An arginine on a strand of pertussis toxin subunit 5 reaches between two acidic side chains of the antibody Fv that is our starting design. All structures and binding effects here are model predictions, and experiments might show otherwise.

The target: GLPTHLYKNFTVQELALKLKGKNQEFCLTAFMSGRSLVRACLSDAGHEHDTWFDTMLGFAISAYALKSRIALTVEDSPYPGTPGDLLELQICPLNGYCE

The starting design: VH: EVQLVESGGGLVQPGGSLRLSCAASGFTSRIIIMNWVRQAPGKGLEWVGEIINSFGIITTHYAESVKGRFTISRDDSKNSLYLQMNSLKTEDTAVYYCARDPIIYKNDPKPPPEQDPWGQGTTVTVSS VL: DIVMTQTPLSLSVTPGQPASISCKSSQSFLEYVEGASLNWVLQKPGQSPQRLIYEVSNRYSGVPDRFSGSGSGTDFTLKISRVEAEDVGVYYCMQVGTPTTFGQGTKLEIK

H: and L: mark the heavy and light chains, each numbered sequentially; unprefixed residues belong to the target. That arginine, Arg35, forms salt bridges with H:Glu50 and H:Asp101, while CDR-H3 hydrogen-bonds to the backbone of Arg35 and Leu37. Each mutant is built on and compared with the reference, the best design so far.

What happens with H:N35D, H:F55V, L:Y32D and L:G97E? Result: a predicted loss. No reliable pose emerges to explain it. Valine may cover less of Gln13, Glu14 and Thr29 than H:Phe55 does, but the added acids could also matter.

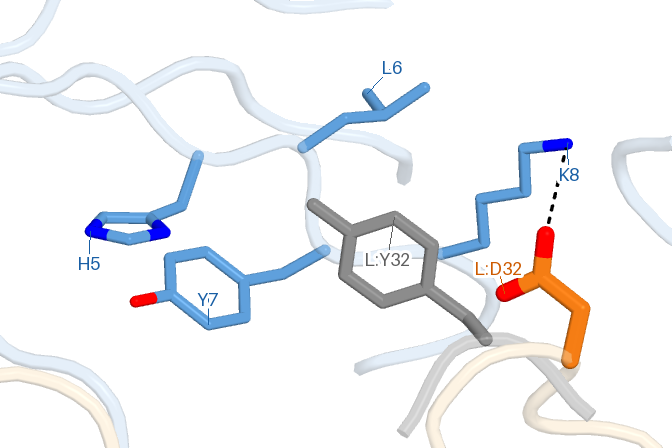
L:Y32D near Tyr7 and Lys8, with the old side chain gray, the new one orange and target residues blue. These views use one predicted model apiece and draw its polar contacts as dashes; the discussion ignores those that don't recur across predictions.

How do H:I103S and L:E55S fare? Result: the mutant ranks far lower. Its placement is uncertain. H:Ile103 lies against Arg35 and Leu37, whereas L:Glu55 only grazes Ser36, so lost hydrophobic packing is the likelier cause.

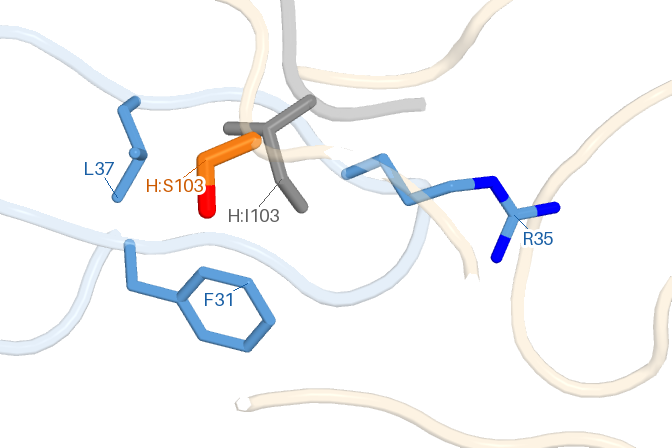
H:I103S beside Phe31, Arg35 and Leu37.

What about H:Y105W, H:K106H and H:D108E? Result: essentially a tie. Tryptophan reaches beyond Leu37 to Thr29 and Arg39, histidine adds a hydrogen bond to Ser36, and glutamate pairs with Arg39. However, H:Arg30 now sits near Arg39, and repulsion may offset these additions.

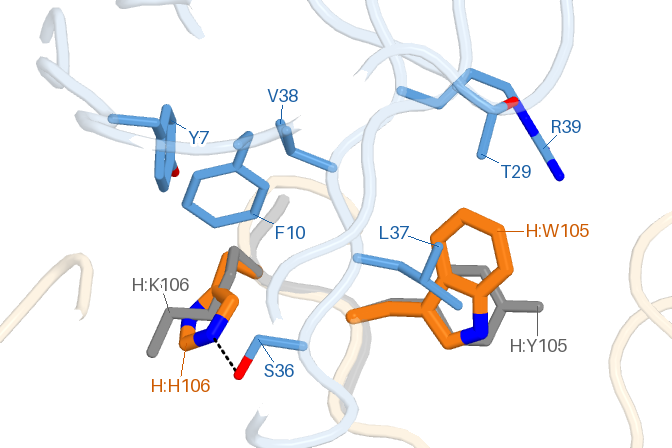
H:K106H and H:Y105W with Thr29, Ser36, Leu37 and Arg39.

Suppose H:K106H comes with H:I103V? Result: the ranking hardly moves. Histidine again bonds to Ser36, while the shorter valine only brushes Arg35 and Leu37, possibly an even trade.

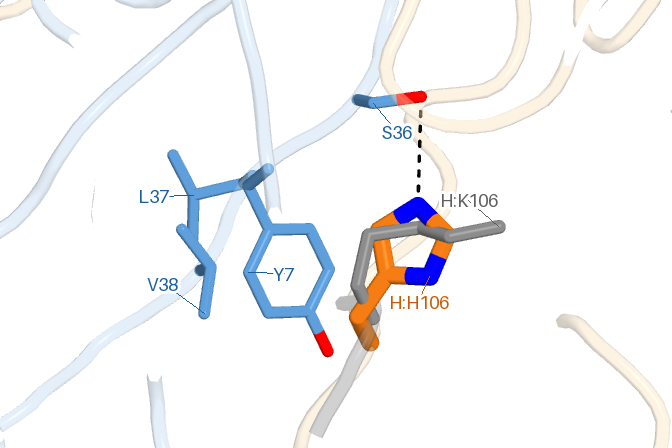
H:K106H near Tyr7 and Ser36.

And H:K106H with H:N107G? Result: no clear change. Asparagine's contacts with Val38 and Arg39 go, but glycine's backbone bonds to Tyr7, and histidine takes over the packing against Val38.

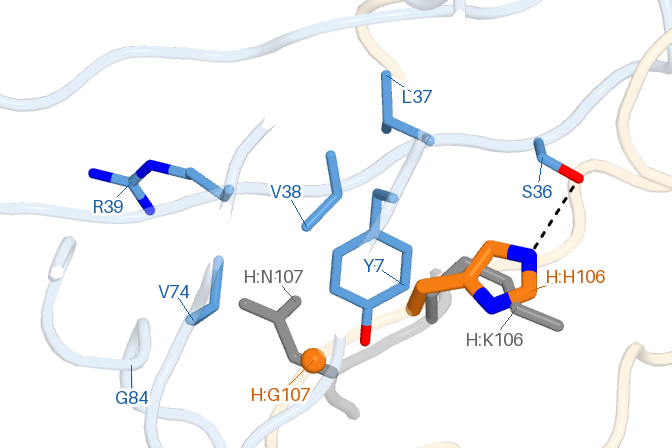
H:K106H and H:N107G among Tyr7, Val38 and Arg39.

What do H:I31Y and H:I104Y bring? Result: the pair ranks lower. No dependable pose is found. H:Ile31 rests on Phe31 and Leu37, and H:Ile104 pairs with the target's backbone, so bulky rings may disturb either fit.

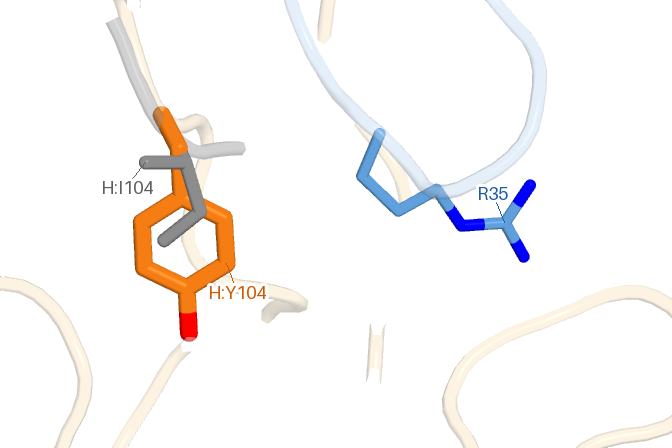
H:I104Y next to Arg35.

Where do H:I103V and L:G97L land? Result: about level with the reference. Valine keeps Leu37 but loses its packing against Arg35, and leucine merely skims Met32, Ser33 and Gly34. A smaller hydrophobic residue seems tolerable in place of H:Ile103.

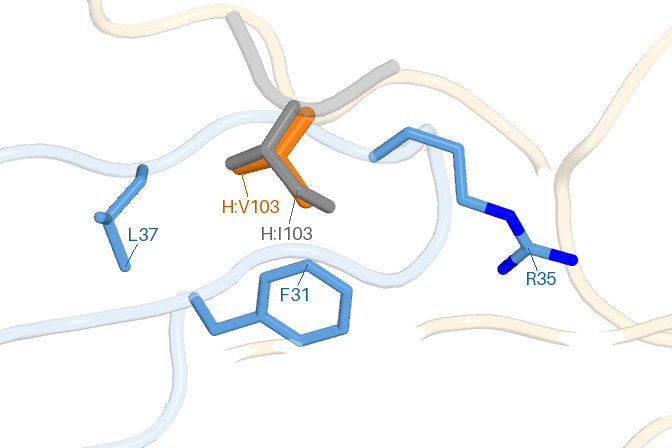
H:I103V facing Arg35 and Leu37.

What follows from H:K106W, L:Y32D and L:G97D? Result: neither a predicted gain nor a loss. Tryptophan adds contact with Phe10 and Val38, while the aspartates scarcely engage. The pose shifts, separating H:Ile31 from Leu37 and H:Ile33 from Phe31, which may cancel any benefit.

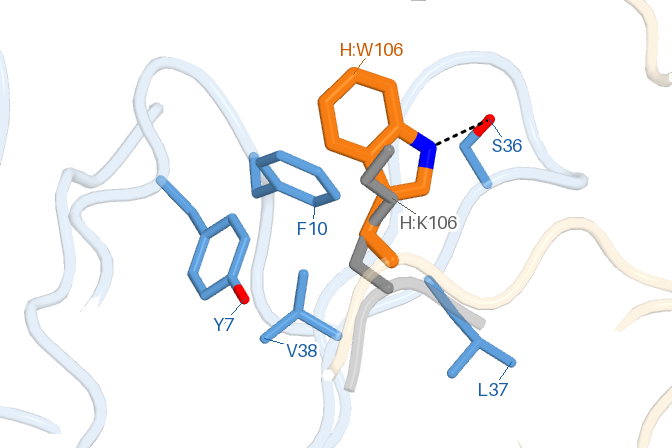
H:K106W with Tyr7, Phe10 and Val38.

What if H:P109G joins H:K106H and H:N107G? Result: a predicted gain, and this mutant becomes the reference. Proline's contact with Pro80 gives way to backbone hydrogen bonds from both glycines to Ser77, and from H:Gly107 to Gly84. The other two mutations tied on their own, so H:P109G makes the difference in this combination, perhaps by letting CDR-H3 bend against the target's loop.

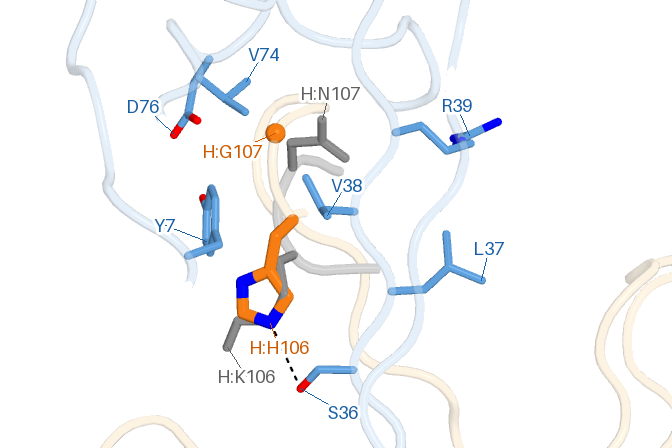
H:N107G and H:K106H near Tyr7, Val38 and Asp76.

How about H:S54I, H:D108E, L:G35Y and L:G97L? Result: the mutant ranks higher, and all four are kept. Isoleucine trades a hydrogen bond to Gln13 for packing against Gln13 and Phe31, and glutamate preserves the reference's salt bridge to Arg39. Tyrosine reaches Tyr7, while leucine gives up a backbone bond to Arg35. Broader packing may explain the gain, though no single mutation can claim it.

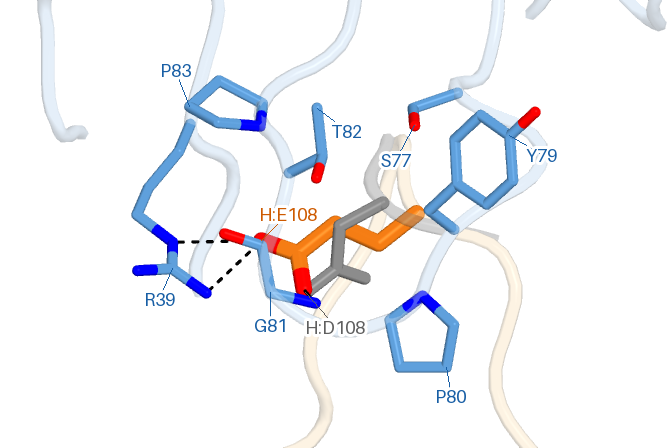
H:D108E beside Arg39, Gly81 and Thr82.

What comes of H:Y105F and H:H106R? Result: a predicted gain, giving a new reference. Phenylalanine retains Leu37 and Arg39, suggesting the hydroxyl is dispensable. Arginine keeps histidine's contacts and adds packing against Leu37. Elsewhere, H:Asn35 bonds to Arg35 and H:Ile52 meets Phe31, so the benefit may be partly indirect, although H:Arg30 loses its salt bridge to Glu14.

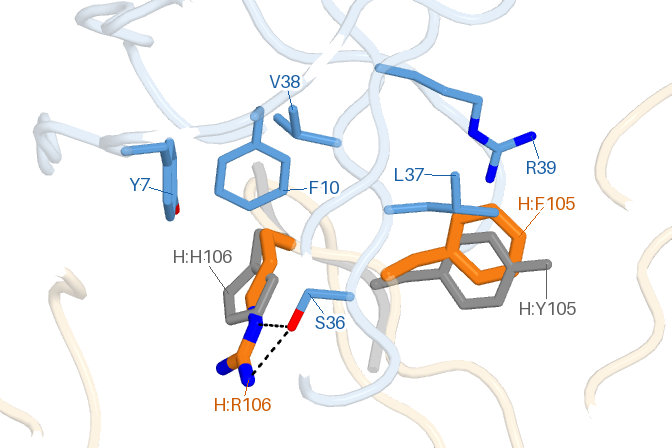
H:H106R and H:Y105F along Ser36, Leu37, Val38 and Arg39.

How does a mutant with H:I57H, H:D101E, H:I104H and H:R106I compare? Result: it ranks lower. Arg35 loses both the salt bridge from H:Asp101 and the backbone bond from H:Ile104, and isoleucine cannot replace arginine's side-chain bond to Ser36. Glutamate keeps the charge yet misses the bridge, suggesting that geometry matters too.

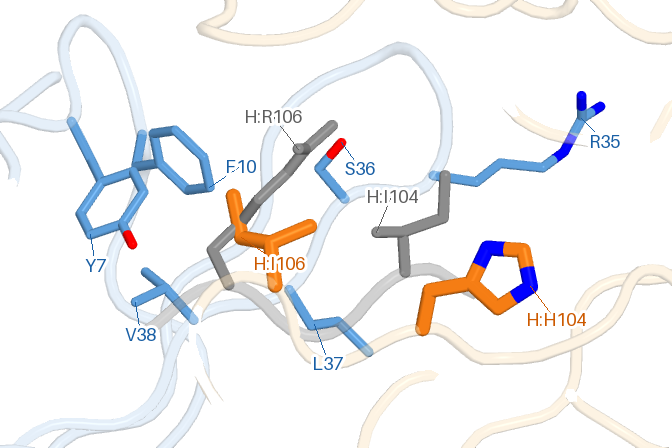
H:R106I and H:I104H with Arg35, Ser36 and Leu37.

What about L:E31L, L:E34G and L:S37A, all in CDR-L1? Result: a loss is predicted. L:Glu34's packing against Leu6 disappears, and the new leucine finds no lasting partner. CDR-L3 also loses hydrogen bonds to Ser33 and Gly34, so one loop may support the other.

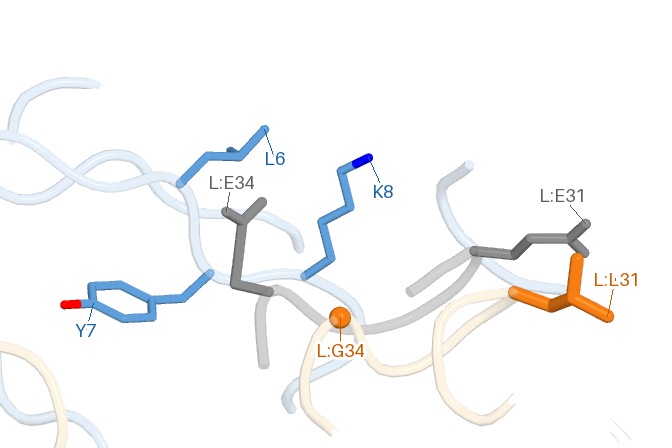
L:E34G and L:E31L near Leu6, Tyr7 and Lys8.

Where do H:I31F, H:D101Q, H:E108T and L:S37E lead? Result: to a predicted loss. Phenylalanine still touches Leu37, but glutamine and threonine forfeit salt bridges to Arg35 and Arg39, and H:Glu50 releases Arg35 as well. A new bridge from L:Glu37 to Arg35 apparently cannot compensate.

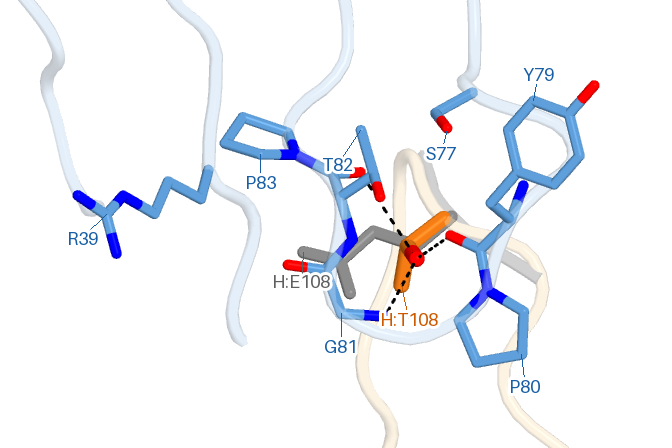
H:E108T among Arg39, Tyr79, Gly81 and Thr82.

What do H:F105W and H:K110Q change? Result: the mutant ranks slightly higher and becomes the reference. The larger ring adds Thr29 and Val38 to Leu37 and Arg39, and H:Arg30 regains Glu14. Glutamine, like lysine, only grazes Pro80, making tryptophan the likelier, though unproven, contributor.

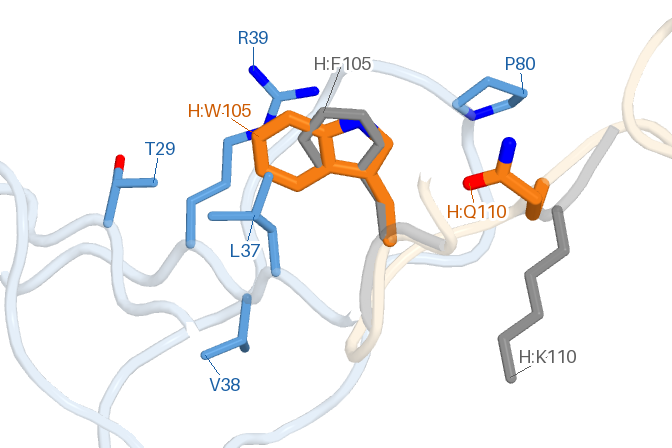
H:F105W and H:K110Q with Thr29, Leu37, Arg39 and Pro80.

How do H:R106H and L:P99G perform? Result: together they rank lower. Histidine matches arginine's contacts, so those offer no explanation. Elsewhere, H:Ile33, H:Asp101 and H:Ile103 lose packing against Phe31, Arg35 and Leu37 respectively, a loosening that either mutation might cause.

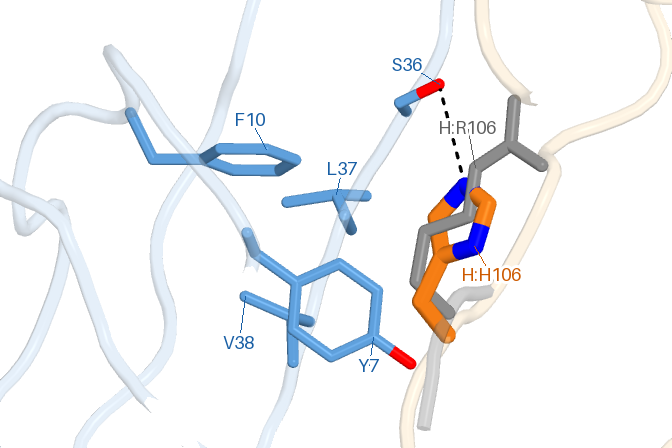
H:R106H beside Tyr7, Ser36 and Val38.

The best design overall is therefore the reference that acquires H:F105W and H:K110Q: VH: EVQLVESGGGLVQPGGSLRLSCAASGFTSRIIIMNWVRQAPGKGLEWVGEIINIFGIITTHYAESVKGRFTISRDDSKNSLYLQMNSLKTEDTAVYYCARDPIIWRGEGQPPPEQDPWGQGTTVTVSS VL: DIVMTQTPLSLSVTPGQPASISCKSSQSFLEYVEYASLNWVLQKPGQSPQRLIYEVSNRYSGVPDRFSGSGSGTDFTLKISRVEAEDVGVYYCMQVLTPTTFGQGTKLEIK

Relative to the start, it carries H:S54I, H:Y105W, H:K106R, H:N107G, H:D108E, H:P109G, H:K110Q, L:G35Y and L:G97L. It ranks far higher than the start, with moderate confidence in its predicted interface.

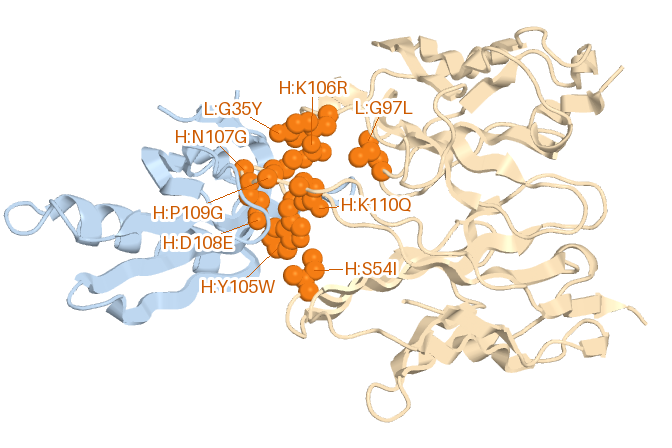
The final complex, with the target pale blue, the binder pale orange and side chains that differ from the start as orange spheres.

So what does this target want? The predictions favor well-placed acids for its arginines: H:Glu50 and H:Asp101 for Arg35, and H:Glu108 for Arg39. They favor hydrophobic cover over Phe31 and Leu37, supplied by isoleucines such as H:Ile33, H:Ile54 and H:Ile103 and by an aromatic like H:Trp105. H:Ile104 and H:Arg106 pair with the strand's backbone, the latter offering a side chain that both packs and hydrogen-bonds. Beyond them, H:Gly107 and H:Gly109 together appear to let the loop reach Ser77.

The changes to avoid come from combined mutations, so each is a caution. The predictions disfavor designs that make H:Ile103 small and polar, put tyrosines at both H:Ile31 and H:Ile104, strip CDR-L1 of its contacts, or break the salt bridges around Arg35.